Student: The target is stage V sporulation protein G from Clostridia.

Target sequence: MATLDIRITSMYPPGSQGGTRAYASATIDGCFAVRGIKVVEGGKDGLFVSMPSRKNQDGYKEVCFPVTAEFREQLYSGVLNAYHQALTMAQAPAAPQQAAPEQEATGQQMAGM

Starting minibinder: SMSVLDQIRELAKKMPSSVADEARRLLREASREMQRRVIAMFRAFANSYGDPELRREVDELQRALEREEQ

Folding the sequences together gives this model.
Amino acid sequence: MATLDIRITSMYPPGSQGGTRAYASATIDGCFAVRGIKVVEGGKDGLFVSMPSRKNQDGYKEVCFPVTAEFREQLYSGVLNAYHQALTMAQAPAAPQQAAPEQEATGQQMAGM
Amino acid sequence: SMSVLDQIRELAKKMPSSVADEARRLLREASREMQRRVIAMFRAFANSYGDPELRREVDELQRALEREEQ
């Protein structure tokens, strides 16, 4: 079992982003980070986790992905749990959360320094 | 003369392995309900990448399934 630190970096209302509900990042064992993980709508109220992928002439291929069934379940359930927790916090009656949606723009700009 | 199930398997070849593997697991009992769930999963994937060609292939697959229901 790996240690996962999962953060939801942006969230979108249902349907507003072509089926994408959220982006997430995961840091694995404190030493390897993955960005661009998506939480995506699946038909019958299902959500699924889409790892970062690129299209080539054979179709879409993951850039990174779990290679064992146990880690796949750990990572995907961890992302979905983080998403549900973020939804609960966004609905809390305290102050609205405003800073979380800006992670993508900052990440692109700051990586170029 | 490809069945809908065979058409789903062909489209799965264009998906990342995680999506294709999930489709295979759902289709162990190749029921119409499971075929609908797999097609919906492929549609959400195509929409999340904004790929109109892939979305069109999913739409054709959905129509093929609906014709079998008719």
């Amino acid at each position: 079992m790996a240690t996962l630190d999962i953060r939801i970096t942006s969230m979108y209302p249902p349907g507003s982003q072509g089926g994408t509900r959220a982006y997430a990042s995961a840091t694995i064992d404190g030493c390897f980070a993955v960005r661009g993980i998506k939480v995506v709508e699946g038909g019958k109220d299902g959500l699924f986790v889409s790892m970062p992928s690129r299209k080539n002439q054979d179709g879409y291929k993951e850039v990174c992905f779990p290679v064992t069934a146990e880690f796949r379940e750990q990572l995907y359930s961890g992302v979905l749990n983080a998403y549900h927790q973020a939804l609960t916090m966004a609905q809390a009656p305290a102050a609205p959360q405003q800073a979380a949606p800006e992670q993508e723009a900052t990440g692109q700009q700051m990586a170029g320094m | 003369s490809m069945s809908v199930l065979d058409q789903i398997r062909e489209l799965a070849k264009k998906m990342p392995s995680s999506v294709a593997d999930e489709a295979r697991r759902l289709l162990r009992e190749a029921s119409r309900e499971m075929q609908r769930r797999v097609i919906a999963m492929f549609r959400a994937f195509a929409n999340s990448y904004g790929d109109p060609e892939l979305r069109r292939e999913v739409d054709e697959l959905q129509r093929a399934l609906e014709r079998e229901e008719q």

Tutor: Every structure here is modelled, and every verdict on binding is a prediction from a computed interface score, not a measurement.

Student: What do the binder swaps E33→L, E53→K and L54→F do?

Tutor: This mutant is inferior to the start by the score. L54, in helix 4, originally rests against target Y60, while E33 and E53 have no steady partners on the target. The mutant cannot be placed reliably, so the cause is unclear.

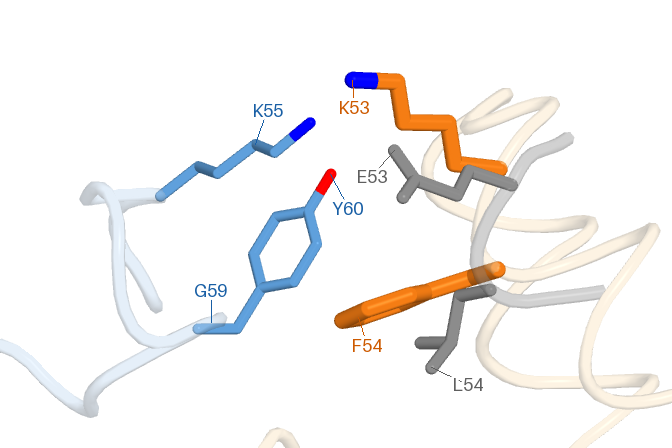
L54→F and E53→K near target K55 and Y60, with old side chains gray, new ones orange and target residues blue. Each close-up shows one of several predicted models, with close polar atoms joined by dashes; a bond that most other predictions lack is treated as absent in the text.

Student: What about Y49→E alone?

Tutor: It is predicted to be beneficial and becomes the best design so far. The tyrosine, in helix 3, lies against target S53 and Y60 and hydrogen-bonds to the S53 backbone. Glutamate gives up S53, keeps Y60 and forms a salt bridge with target K38, apparently a worthwhile trade.

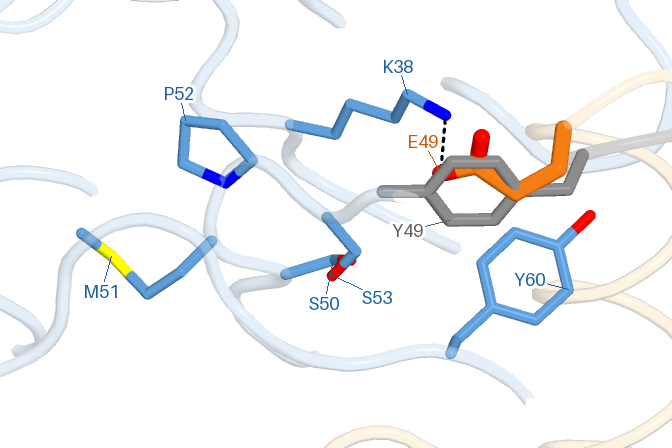
Y49→E among target K38, S53 and Y60.

Student: With E49 kept, how do L26→N and S48→E fare?

Tutor: They come out far behind in the prediction. Binder S48 nestles against target K38 and hydrogen-bonds to it, while L26 has no steady target contact. No dependable pose emerges. Glutamate might crowd the site, or asparagine might destabilize helix 2.

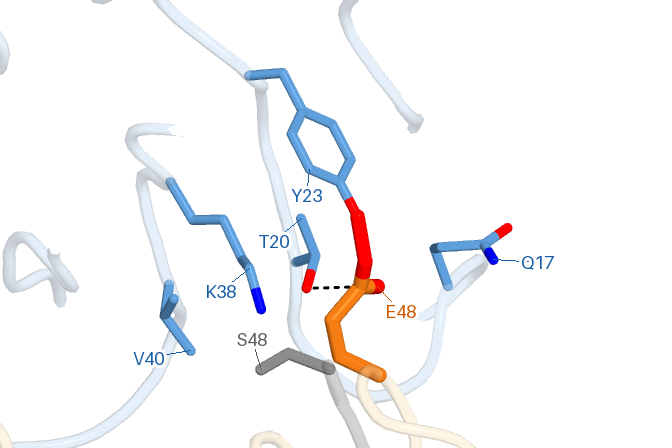
S48→E near target T20, Y23 and K38.

Student: And S17→T with D51→N?

Tutor: That mutant is far inferior by the score. Binder D51, in a loop, forms a salt bridge with target K55 and a hydrogen bond with Y60; uncharged asparagine keeps only the latter. T17 loses serine's hydrogen bond to target E62, and binder L54 leaves Y60. Any of these losses could matter.

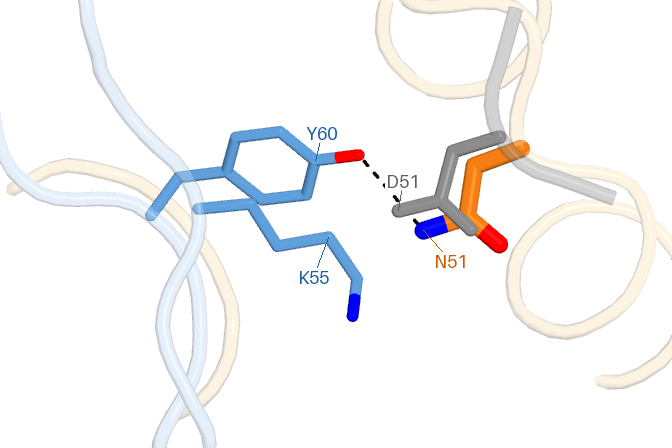
D51→N beside target K55 and Y60.

Student: What happens with P16→Y and A44→L?

Tutor: They are predicted to be strongly deleterious. The binder's loop residue P16 sits against target Y60 and E62, and A44 grazes target G18, V40 and E41. Larger side chains may not fit, but the new arrangement is too uncertain to tell.

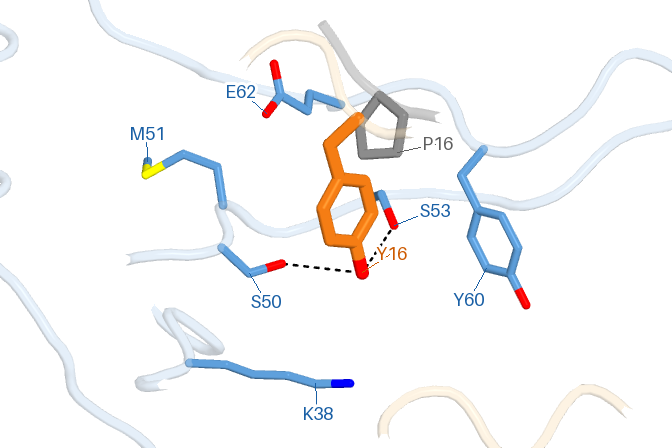
P16→Y near target S53, Y60 and E62.

Student: How about P16→A with R37→L?

Tutor: The pair comes out behind. Alanine keeps proline's contact with target E62 but loses Y60. R37 only brushes target G43 and D45, whereas leucine settles against G43 and K44. Losing the proline ring may outweigh that gain.

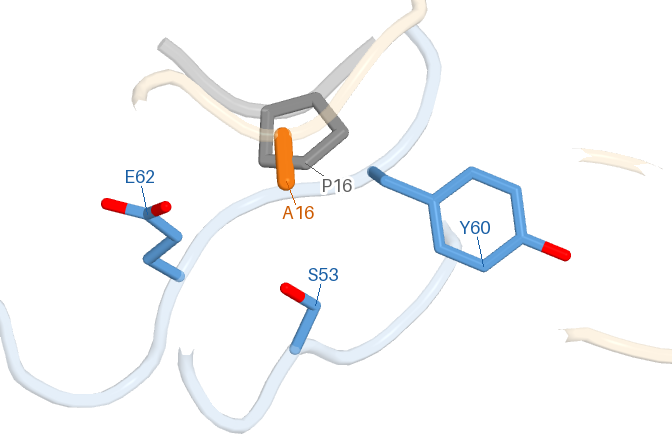
P16→A beside target Y60 and E62.

Student: What of K13→L, S48→P and E49→I?

Tutor: This mutant is far inferior by the score, with no trustworthy pose. K13 hardly reaches target D58, but S48 and E49 both hold target K38. Isoleucine cannot form a salt bridge, and proline may distort helix 3.

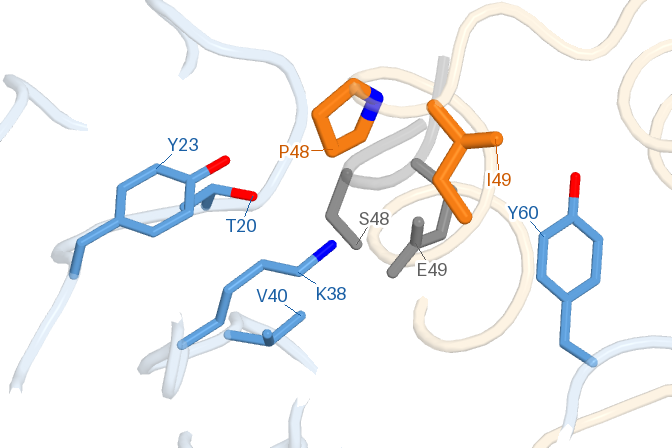
S48→P and E49→I near target K38 and Y60.

Student: And M34→S, S48→E and E49→D?

Tutor: They fall far behind in the prediction. M34 has no steady target contact, while both partners of target K38 change again. Aspartate keeps the charge with less reach, which might matter, but there are no reliable new contacts to check.

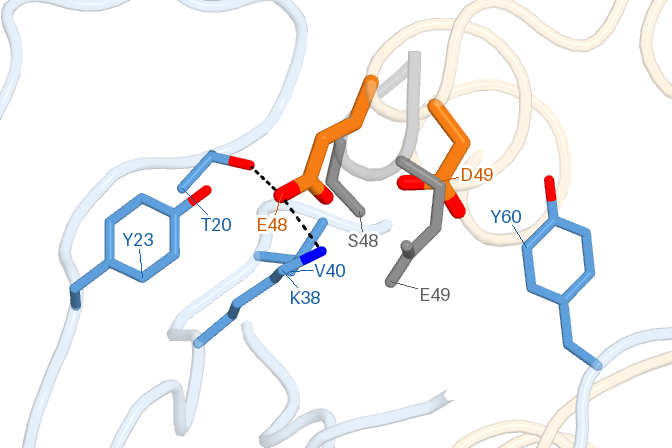
S48→E and E49→D near target K38 and V40.

Student: How do S18→N, V19→P and E49→R fare?

Tutor: They are predicted to be deleterious. N18 loses one of serine's hydrogen bonds to target E62 but reaches V49 and Y76, and P19 meets target F48 more fully than valine does. R49 hydrogen-bonds to target S53 but replaces the salt bridge with a positive charge near K38. Binder R25 also approaches target K44. Repulsion or a proline in helix 2 could contribute.

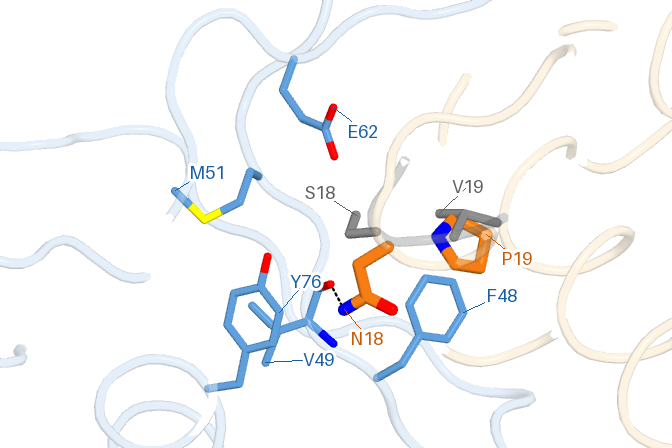
S18→N and V19→P near target F48, E62 and Y76.

Student: What about M15→W and R37→N?

Tutor: The mutant is much inferior by the score and has no clear placement. M15 only skims target Y60, as R37 does G43 and D45, so the old contacts do not explain the drop.

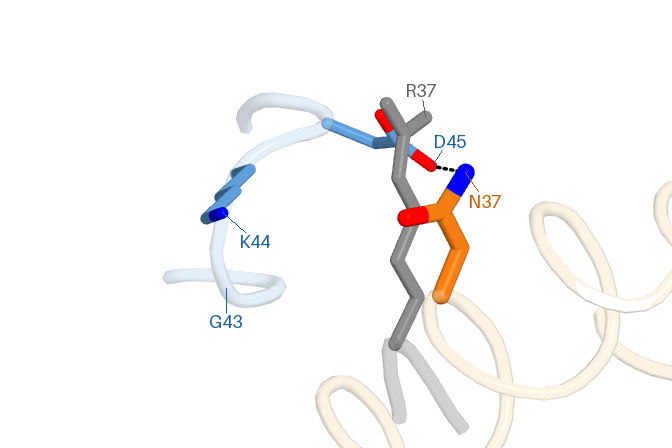
R37→N near target G43, K44 and D45.

Student: And V19→A with S48→D?

Tutor: They come out far behind, leaving the pose uncertain. V19 lightly touches target F48, and alanine has even less reach. Aspartate might suit target K38 by charge yet fail to reproduce serine's close, hydrogen-bonded fit.

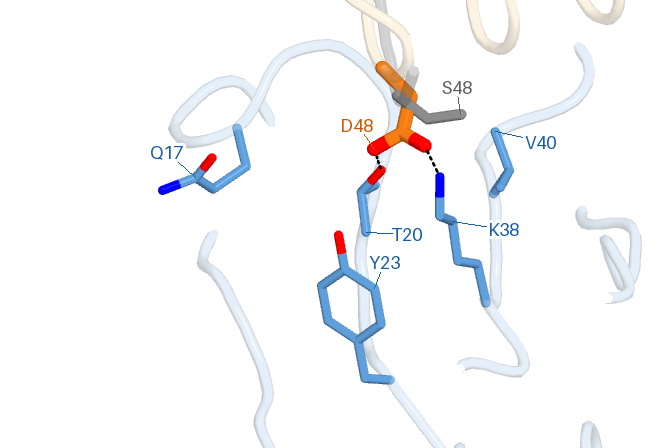
S48→D near target T20, Y23 and K38.

Student: What do N47→D and E49→K do?

Tutor: Together they are predicted to be neutral, and neither is kept. Position 47 stays against target G18. K49 puts a like charge near target K38, but retains Y60 and hydrogen-bonds to S53, which may compensate. The salt bridge therefore seems replaceable.

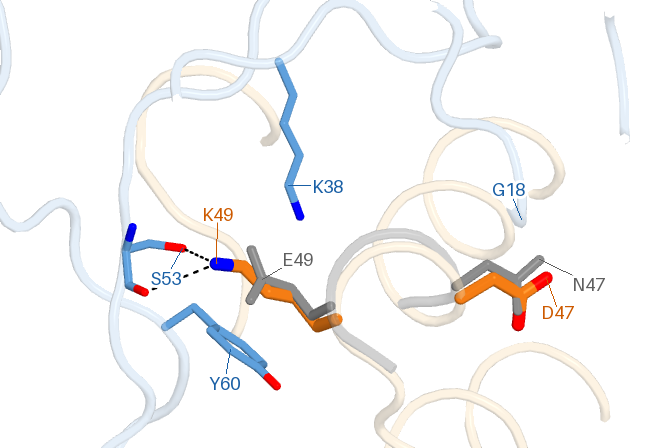
E49→K and N47→D among target G18, K38, S53 and Y60.

Student: How about K14→M and A44→G?

Tutor: This mutant is superior by the score and becomes the best design so far. Position 14, in helix 1, keeps its backbone hydrogen bond with target Y60, and methionine adds packing against D58 and G59. G44 grazes the same residues as alanine, plus target F48. Either the added packing or the reduced bulk could help.

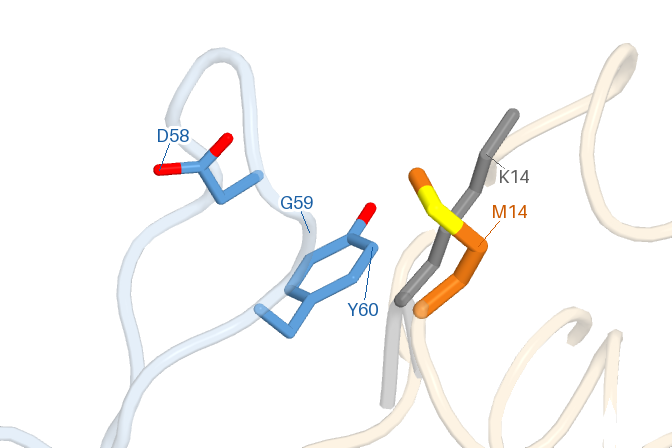
K14→M beside target D58, G59 and Y60.

Student: On that design, what about E10→K, V19→L and R55→Q?

Tutor: They come out ahead, and all three are carried forward. Leucine, in helix 2, lies against target F48, which valine scarcely reaches. Positions 10 and 55 have no steady target contact before or after. Better hydrophobic packing is a plausible reason, though leucine's effect is not isolated.

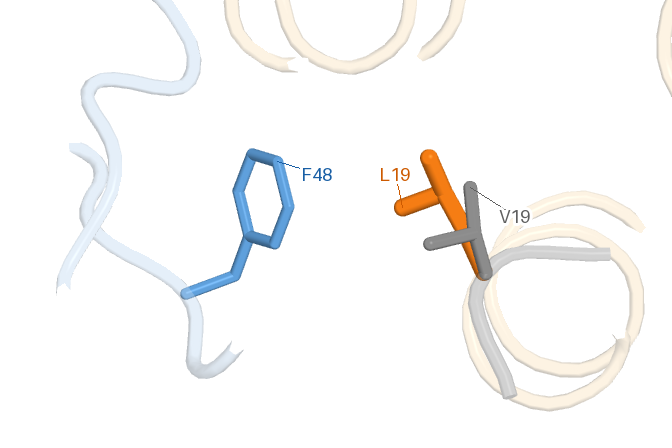
V19→L beside target F48.

Student: And K13→E with L19→F?

Tutor: The pair is inferior to the best design so far. Position 13 still only brushes target D58. Phenylalanine keeps target F48 and adds S50, so the contacts offer no clear explanation.

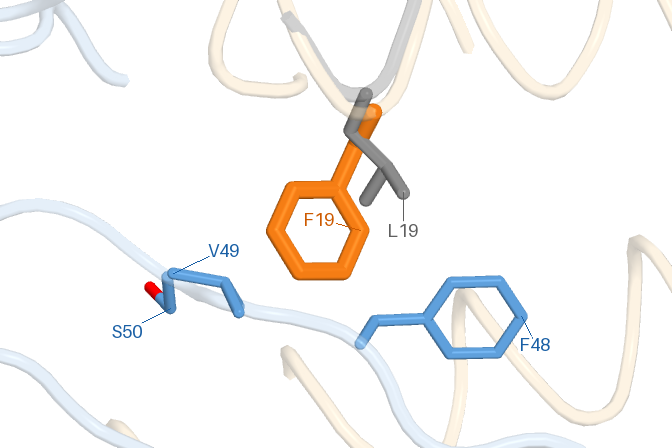
L19→F near target F48 and S50.

Student: What happens with P16→V and D51→L?

Tutor: They are predicted to be strongly deleterious, and no reliable pose results. Both original loop residues touch target Y60. Leucine cannot supply aspartate's hydrogen bond there or its salt bridge with target K55, and valine may loosen the loop that proline stiffens.

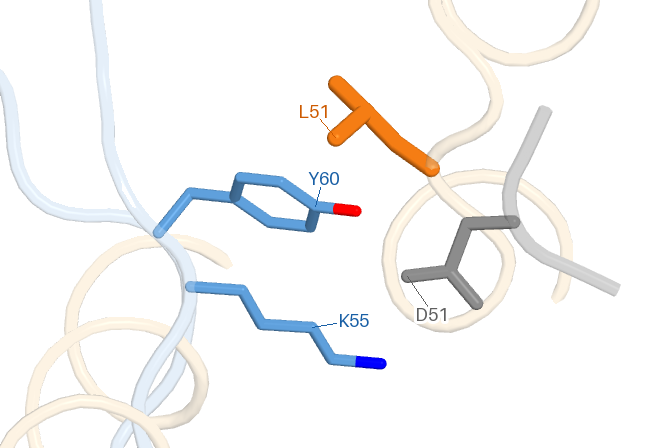
D51→L near target K55 and Y60, with the mutant laid onto the earlier design's pose.

Student: How do F45→L and D51→N fare?

Tutor: They come out far behind. Leucine, like phenylalanine, rests on target Y60. N51 again keeps its hydrogen bond to Y60 but loses target K55, and binder S48 loses its backbone bond with target G18. The recurrence suggests that the charge at 51 matters.

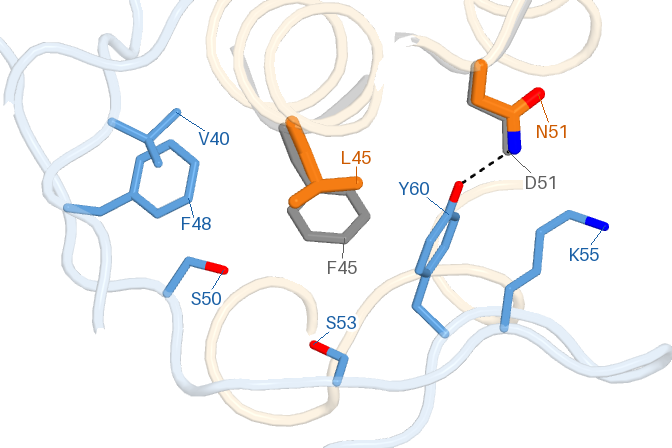
F45→L and D51→N near target F48, K55 and Y60.

Student: And A40→H with S48→E?

Tutor: This mutant is inferior by the score. H40 loses alanine's faint contacts with target E41, G42 and G43. E48 forms a salt bridge with target K38 and hydrogen bonds with T20 and Y23, but gives up G18 and V40. The binder shifts: its P16 trades target E62 for S53, its S18 gains F48 and S50, and its N47 leaves G18. Accommodating glutamate may cost more than it brings.

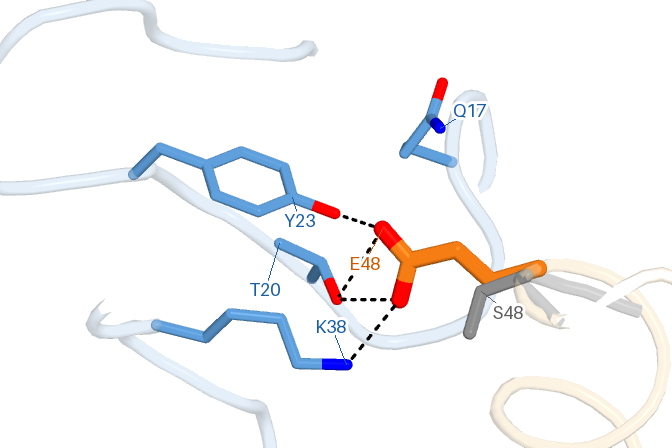
S48→E near target T20, Y23 and K38, with the old binder laid onto the new pose.

Student: Which design is best overall?

Tutor: The one carrying E10→K, K14→M, V19→L, A44→G, Y49→E and R55→Q. It is far superior to the start by the score, with a confidently predicted interface.

Final sequence: SMSVLDQIRKLAKMMPSSLADEARRLLREASREMQRRVIAMFRGFANSEGDPELQREVDELQRALEREEQ

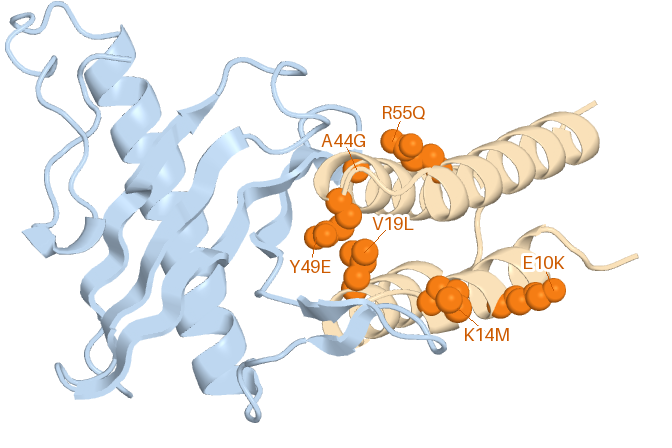
The final complex, with the target pale blue, the binder pale orange and side chains changed from the start as orange spheres.

Student: What does this target want from a binder?

Tutor: The predictions favor surrounding target Y60, with a backbone hydrogen bond from binder M14 and packing from P16, F45, E49, D51 and L54. They also favor acids facing the target's lysines: D51 and E53 at K55, and E49 at K38, although lysine at 49 is tolerated alongside D47. Elsewhere they favor hydrophobic L19 and M41 against target F48, a hydrogen-bonding serine at 18 for target E62, and small residues at 44 and 48.

They disfavor mutants that replace P16, remove the charge at 51, or put an acid or proline at 48. Only Y49→E appears alone, so the other preferences are inferred from combined swaps and modelled contacts.